# Shaping a minibinder for an RNA 2',3'-cyclic phosphodiesterase

The target is RNA 2',3'-cyclic phosphodiesterase from an unclassified member of candidate division Zixibacteria.

Target sequence: MENIRTFIAVDIPQEIKMELDKLIIELRSYAPDIRWVRAANLHLTLRFLGDIPRNSISDLAAELSTNLAGFREFPIALSGVGAFPNLKRARIIWIGGGEGCERMAELAHIVEKSCIKLGFGEADKPFSCHLTIGRVKFPKGHEKLVSQIESMAFDSPLFEVGEVVIFKSELLPAGPRYTRLETVRL

Starting minibinder: MSPAARRAYERLLRRLEEIERRYPGQDYSEHKEQIDDFYKIAPQASSEDVDDMLFDLREDLEELERRQ

A model of the two together, with the target as the first chain:
């Protein structure tokens, strides 16, 4: 039986990916040793499932389609640069949710209910509307990057969330490769 | 912390110890710190973050060994 590393996400429009890439290029100049996310891979995760059976993907898409019936597309913006667990000990650098983030949480709630119904269990953490842009290899030596992040402002234009995508993820030395398996239109 | 995350942490430490034993006389403290930091942070991180961090750590140790 084949398992697929799977997550459910909102893909980001190309013009927003380009704006985020400009930000990433600027931040990379302060910390080139960080694993910065390629523009093509930028996304907003709704639920990470890990390895699930390939033959469950169609059932998942059908359940999502059913539970998202009547959930209309909505605008969102991204705002602010932050880090997990915090800027001083950053391991993950991310862009936060801005306008429309409450609707993203509603969407994520429906996605979680669909996953629970199919036996994938609850998400291990509450939904957080954030977009990962970098992963830190070694936490030391990034004082200039932290100062830059603390002094900057980032706000994207509004963009529409009109679909939910089930992605296959392959972890490769050159970086992850994502494949769209199913798309559910809102 | 999940038992799987604890096992992964222990395997990473054993791998670093093997590298240190095979190639003594170098400073491995940064890699040790990275692995220990993973252990401290993993209970608070999402499954996606934990899985990504583990892949990165394995790649870092492989690169470390190749450079010997």
């Amino acid at each position: 039986m084949e398992n697929i590393r799977t997550f459910i996400a909102v893909d980001i429009p190309q013009e927003i990916k380009m704006e985020l890439d400009k930000l990433i290029i600027e931040l990379r100049s302060y910390a080139p040793d960080i694993r910065w996310v390629r523009a093509a891979n930028l996304h907003l995760t709704l639920r990470f499932l890990g390895d699930i059976p390939r033959n469950s993907i169609s059932d998942l898409a059908a359940e999502l389609s059913t539970n998202l019936a009547g959930f209309r597309e909505f605008p969102i913006a991204l705002s602010g640069v932050g880090a997990f667990p915090n800027l001083k000990r950053a391991r993950i650098i991310w862009i936060g949710g801005g306008e429309g983030c409450e609707r993203m949480a509603e969407l994520a709630h429906i996605v979680e209910k669909s996953c629970i119904k199919l036996g994938f269990g609850e998400a291990d953490k509450p939904f957080s509307c954030h977009l990962t842009i970098g992963r830190v290899k070694f936490p030391k030596g990034h004082e200039k990057l932290v100062s830059q992040i603390e002094s900057m402002a980032f706000d994207s234009p509004l963009f529409e969330v009109g679909e939910v995508v089930i992605f296959k993820s392959e972890l490769l030395p050159a970086g992850p490769r994502y494949t769209r398996l199913e798309t559910v239109r809102l | 912390m999940s038992p799987a995350a604890r096992r992964a942490y222990e395997r990473l430490l054993r791998r670093l110890e093997e590298i240190e034993r095979r190639y003594p006389g170098q400073d491995y403290s940064e890699h040790k710190e990275q692995i220990d930091d993973f252990y401290k942070i993993a209970p608070q991180a999402s499954s996606e973050d934990v899985d990504d961090m583990l892949f990165d750590l394995r790649e870092d140790l492989e690169e470390l060994e190749r450079r010997q």

All structures and outcomes here are computed rather than measured, and real binding may differ.

## Helix 2 and the start of helix 3

Let's begin with Phe38→His/Ala42→Pro in the binder's second helix. This mutant ranks worse than the starting design, which remains our template. Neither original residue touches the target consistently. The proline now rests against the target's Phe84, Pro85 and Arg91, and the histidine grazes Arg91, but binder Asp37 loses its salt bridge to target Arg89. Proline, lacking a backbone NH, may disturb the helix.

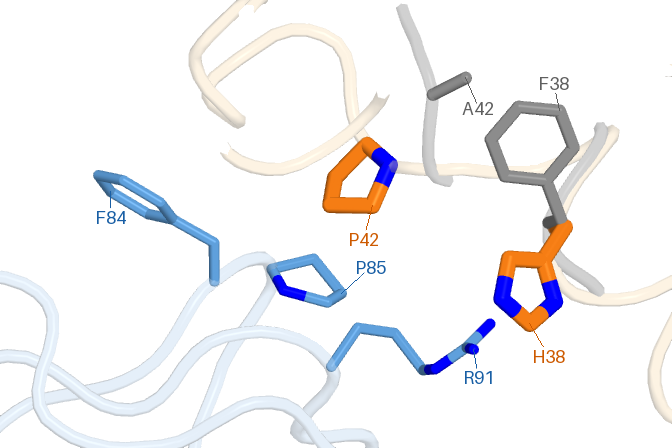
Phe38→His/Ala42→Pro near target Phe84, Pro85 and Arg91, with the old binder overlaid on the new pose, old side chains gray, new ones orange and target residues blue. In every panel, a dashed line is a polar contact in that particular model; a bond that most other predictions lack is treated as absent in the text.

Ser47→His/Glu48→Trp, in helix 3, ranks far worse. In the template, the serine hydrogen-bonds to target Asp124, the glutamate to target Thr45, and both lie against target Phe48. The mutant cannot be placed reliably, perhaps because the bulky rings do not fit there.

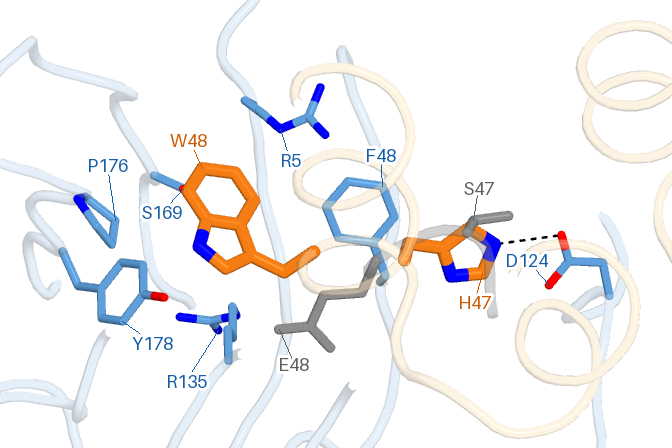
Ser47→His/Glu48→Trp with target Arg5, Phe48, Asp124 and Arg135.

Back in helix 2, Gln34→Phe/Ile41→Leu is predicted to strengthen binding and becomes the template. Position 34 gives up the target's Phe138 and a hydrogen bond to the Lys137 backbone to lie against Arg91. Leucine keeps isoleucine's contacts with target Phe84 and Arg91. Arginine's long stem and flat tip can pack against nonpolar groups, which may explain the gain, though we cannot credit either replacement alone.

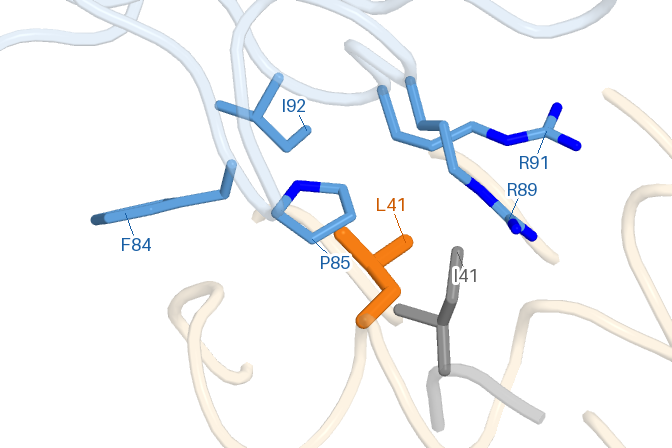
Ile41→Leu among target Phe84, Pro85, Arg89, Arg91 and Ile92.

## The edges of the interface

Ser2→Ala/His31→Gln ranks about the same, so we keep the template. Position 2, at the binder's N-terminus, hydrogen-bonds to target Asp124 through its backbone, which alanine does too. In helix 2, glutamine loses histidine's glancing contact with target Phe138, apparently at little cost.

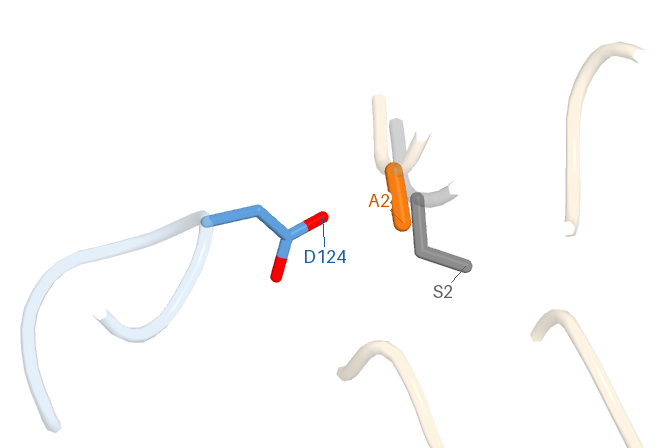
Ser2→Ala beside target Asp124.

Glu30→Trp/Phe55→Glu is inferior by the score. The tryptophan, in helix 2, keeps glutamate's contact with target Phe138 and adds Lys137. In helix 3, however, Phe55 covered the target's Leu171 and Leu172, and glutamate reaches only Leu171. A charge is probably a poor partner for that greasy surface.

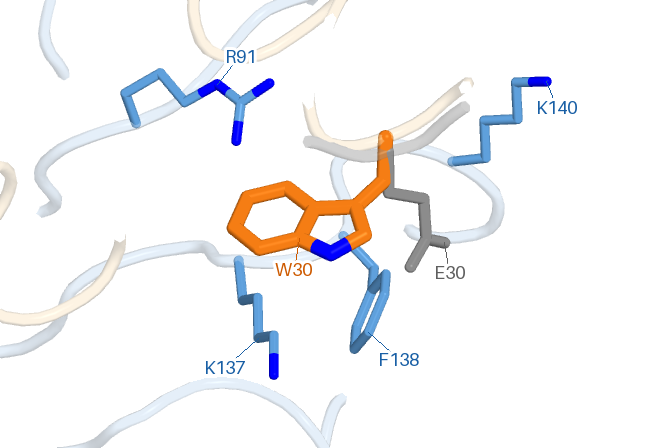
Glu30→Trp with target Arg91, Lys137, Phe138 and Lys140.

## The basic residues and their neighbors

Glu30→Leu/Asp52→Arg is expected to hurt. Leucine shifts from the target's Phe138 to Pro139. Asp52, in helix 3, formed salt bridges with target Arg5 and Arg135; arginine instead touches Leu171 and hydrogen-bonds to Tyr178, but brings its positive charge close to Arg135. Repulsion may outweigh the new contacts.

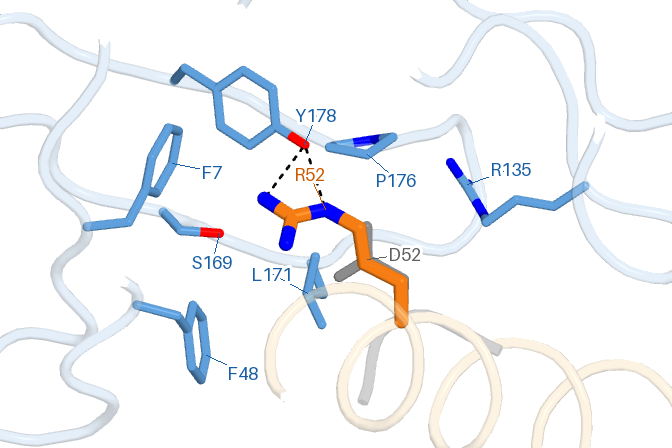
Asp52→Arg with target Arg135, Leu171 and Tyr178.

With Leu41→Arg/Asp56→Glu, the binder is far less likely to bind, by the model. Position 41 leaves the target's Phe84 and Arg91 for Pro85 and Arg89, again bringing like charges together. In helix 3, Glu56 preserves aspartate's salt bridge to target Arg35, though it no longer touches Lys137. The arginine seems the likelier cause.

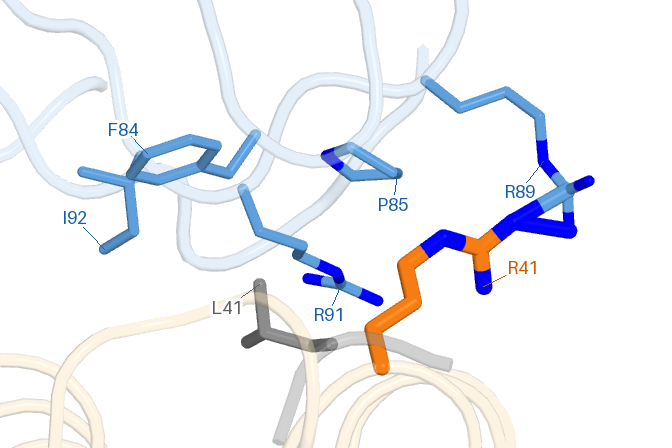
Leu41→Arg with target Phe84, Pro85, Arg89 and Arg91.

Tyr28→Phe/Pro43→Gly ranks better, and we carry both replacements forward. Position 28, in a loop, has no lasting target contact either way, and position 43, late in helix 2, only brushes target Lys125 before and after. Target Arg135 trades a salt bridge with binder Asp49 for one with Asp56. These contacts do not explain the improvement.

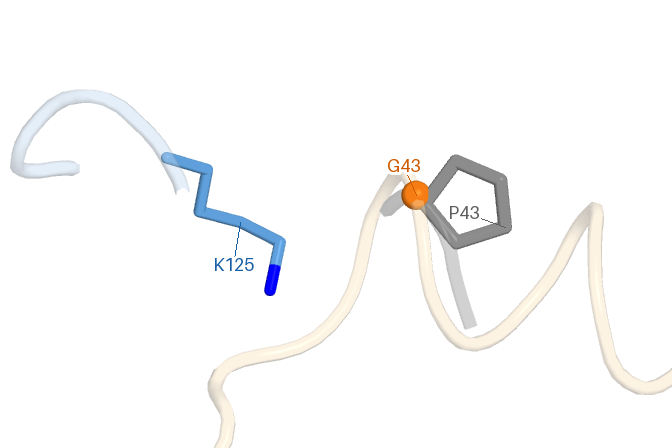
Pro43→Gly beside target Lys125.

Asp37→Lys/Glu48→Arg is predicted to weaken binding greatly. Asp37, in helix 2, paired with the target's Arg89 and Arg91; lysine loses those bridges and puts a like charge by Arg89. Arg48 retains glutamate's hydrogen bonds to target His43 and Thr45 and adds Phe7 and Tyr178 as partners. Even so, reversing two negative charges probably clashes with this basic face.

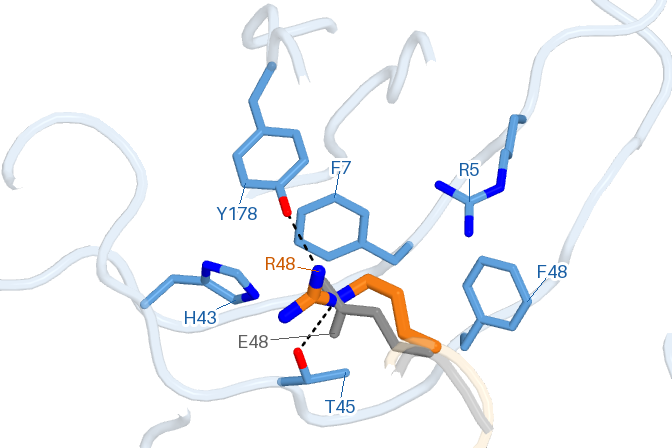
Glu48→Arg with target Arg5, Phe7, His43, Thr45, Phe48 and Tyr178.

## Along helix 3 and across to helix 2

The mutant Phe38→His/Phe55→Asn is far inferior by the score. His38 reaches target Lys125, where phenylalanine had no regular partner. Asn55 keeps target Leu171 but loses Leu172, and binder Asp37 and Leu41 both let go of target Arg91. Since asparagine is neutral, lost nonpolar surface may matter at 55 regardless of charge, although His38 could share the blame.

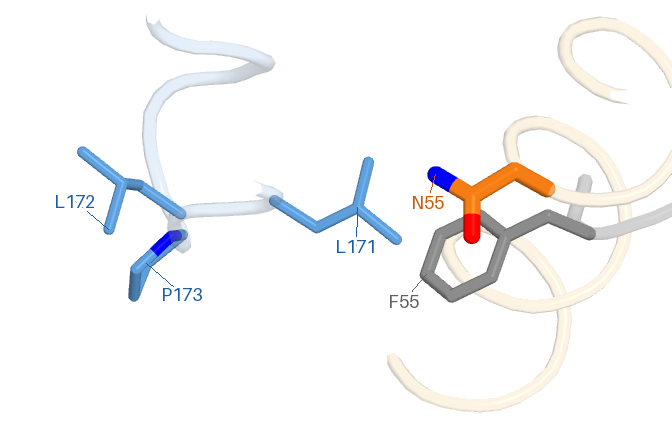
Phe55→Asn with target Leu171, Leu172 and Pro173.

His31→Asp/Glu48→Leu also ranks far worse. Asp31 loses histidine's contact with target Phe138. Leu48 sits against the target's Phe7 and Phe48 but cannot make glutamate's hydrogen bonds to His43 and Thr45. Arginine kept those bonds and its mutant also fared badly, so the site may want the carboxylate itself.

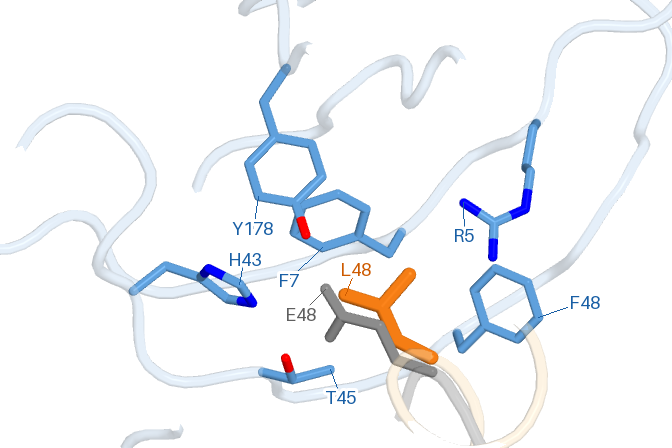
Glu48→Leu with target Phe7, His43, Thr45 and Phe48.

We next try Asp37→Pro/Asp51→Phe, which is expected to hurt severely. The model finds no dependable arrangement for the complex. Gone are the aspartate that bridged target Arg89 and Arg91 and the one in helix 3 that bridged Arg5 while touching Phe48. Proline could also distort helix 2.

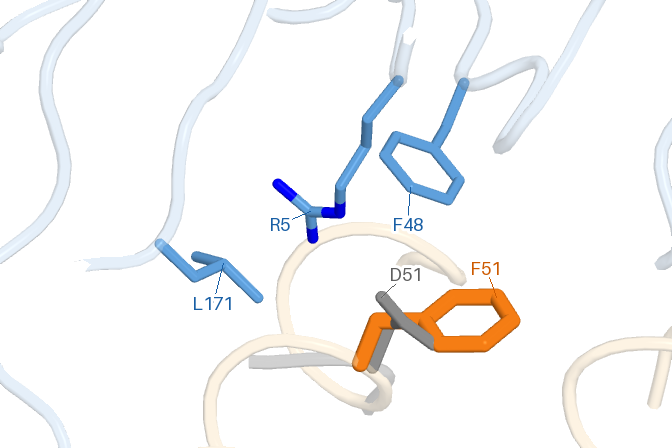
Asp51→Phe with target Arg5, Phe48 and Leu171.

By the model, Leu41→Tyr/Asp51→Tyr is much less likely to bind. Tyr41 keeps target Arg91 but exchanges Phe84 for Pro85. Tyr51 leans on target Arg5 and Leu171, giving up aspartate's salt bridge and its contact with Phe48. A ring seems a poor substitute for that charge pairing, and tyrosine may be too large at 41.

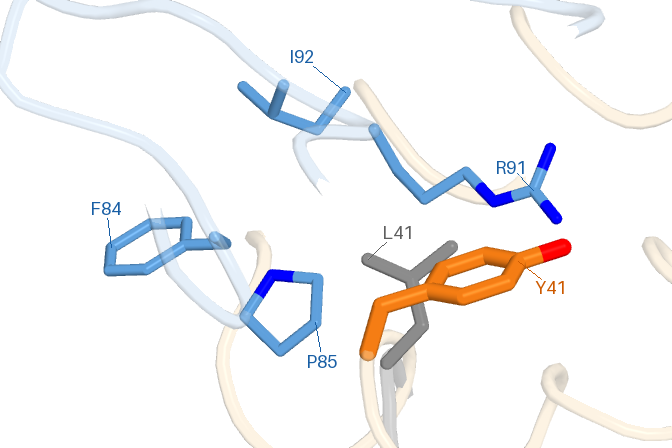
Leu41→Tyr with target Phe84, Pro85, Arg91 and Ile92.

Asp51→Glu/Asp52→Ser is superior by the score and becomes the template. Glu51 preserves the salt bridge to target Arg5 and the contact with Phe48. Ser52 still touches target Arg135 but forfeits aspartate's bridges to it and to Arg5. Arg135 now pairs with binder Asp49 instead of Asp56, and binder Phe55 extends onto target Pro173. Evidently position 52 need not be acidic; thinning out the neighboring carboxylates may let the helix settle better.

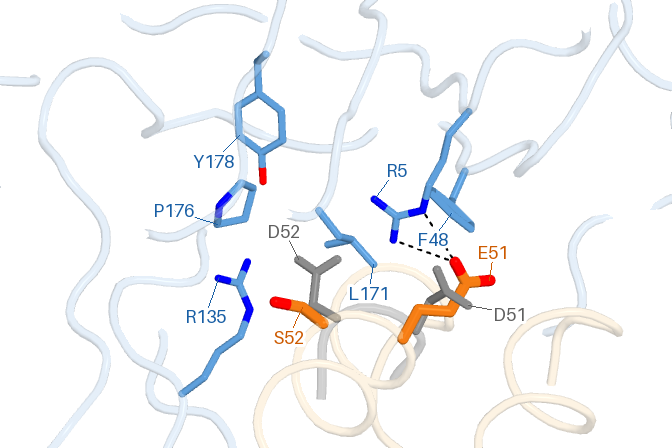
Asp51→Glu/Asp52→Ser with target Arg5, Phe48 and Arg135.

## The connecting loop and nearby helix positions

Ala45→Asp/Ser47→Tyr ranks far worse, and its placement on the target is uncertain. In the template, Ala45, in the loop before helix 3, hydrogen-bonds through its backbone to target Lys125, while Ser47 bonds to Asp124 and touches Phe48. Like histidine earlier, tyrosine may crowd position 47, and the new aspartate might repel target Asp124.

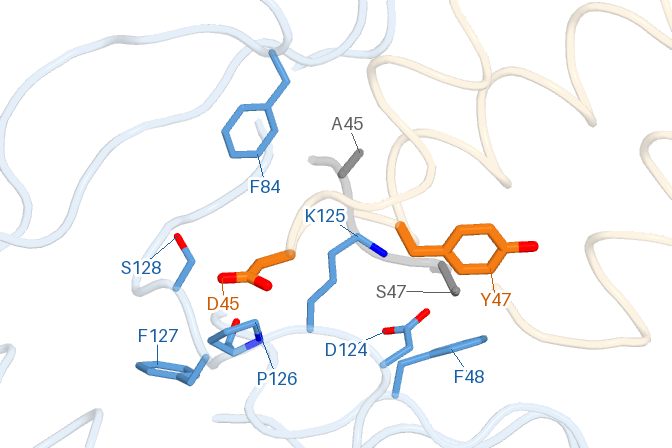
Ala45→Asp/Ser47→Tyr, laid onto the template's pose, with target Phe48, Asp124 and Lys125.

For Ala45→Gly/Phe55→Glu, the prediction is much weaker binding, again without a trustworthy structure. Glycine could make alanine's backbone bond to target Lys125, but may loosen the loop. Glutamate removes the ring that spanned target Leu171, Leu172 and Pro173, plausibly the same liability we met before.

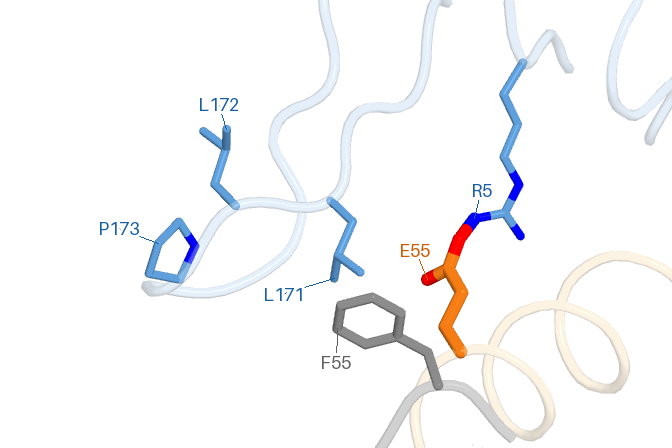
Phe55→Glu with target Arg5, Leu171, Leu172 and Pro173.

Glu33→Arg/Asp49→Glu is expected neither to help nor to hurt appreciably, and the template stays. In helix 2, Glu33 only skimmed target Arg89 and Arg91; arginine presses against Arg89 despite their like charges. In helix 3, Glu49 keeps aspartate's contacts with target Ile92 and Thr132 and adds a hydrogen bond to His130. It loses the bridge to target Arg135, but binder Asp56 takes that over, perhaps compensating.

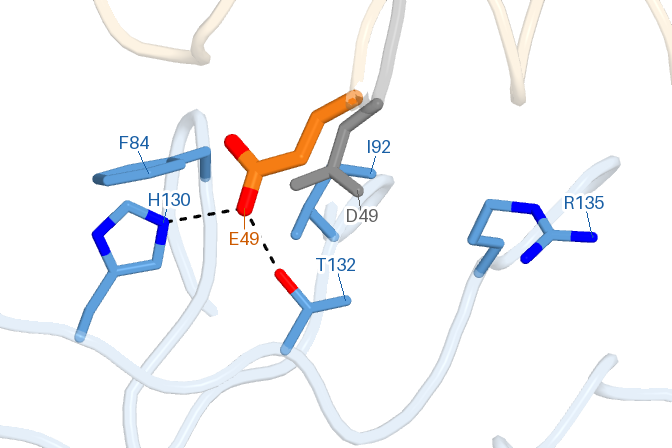
Asp49→Glu with target Ile92, His130, Thr132 and Arg135.

## What this target wants

The best design carries Tyr28→Phe/Gln34→Phe/Ile41→Leu/Pro43→Gly/Asp51→Glu/Asp52→Ser. It ranks far better than the start, and its interface is predicted with confidence.

Final minibinder: MSPAARRAYERLLRRLEEIERRYPGQDFSEHKEFIDDFYKLAGQASSEDVESMLFDLREDLEELERRQ

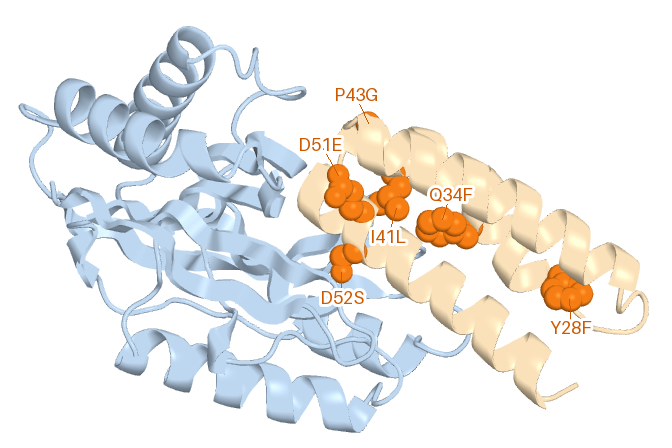
The whole final complex, with the target pale blue, the binder pale orange and side chains that differ from the start as orange spheres.

Because replacements came in pairs, lessons about single positions are inferences. The predictions favor acidic binder residues across this basic face: Asp37 for the target's Arg89 and Arg91, Glu48 for His43 and Thr45, and Glu51 for Arg5. Binder Asp49, Asp56 and Asp60 complete the pattern, pairing with target Arg135, Arg35 and Lys137, respectively.

They also favor nonpolar side chains at particular spots: binder Phe34 and a medium-sized Leu41 against target Arg91, and Phe55 over target Leu171, Leu172 and Pro173. Serine suits binder position 47, where it bonds to target Asp124, and position 52, beside target Arg135.

The predictions argue against positive charges at binder positions 37, 41, 48 and 52, rings at 41, 47, 48 and 51, leucine at 48, polar side chains at 55, and proline at 37 or 42. Extra contacts seldom appear to make up for a poor chemical match.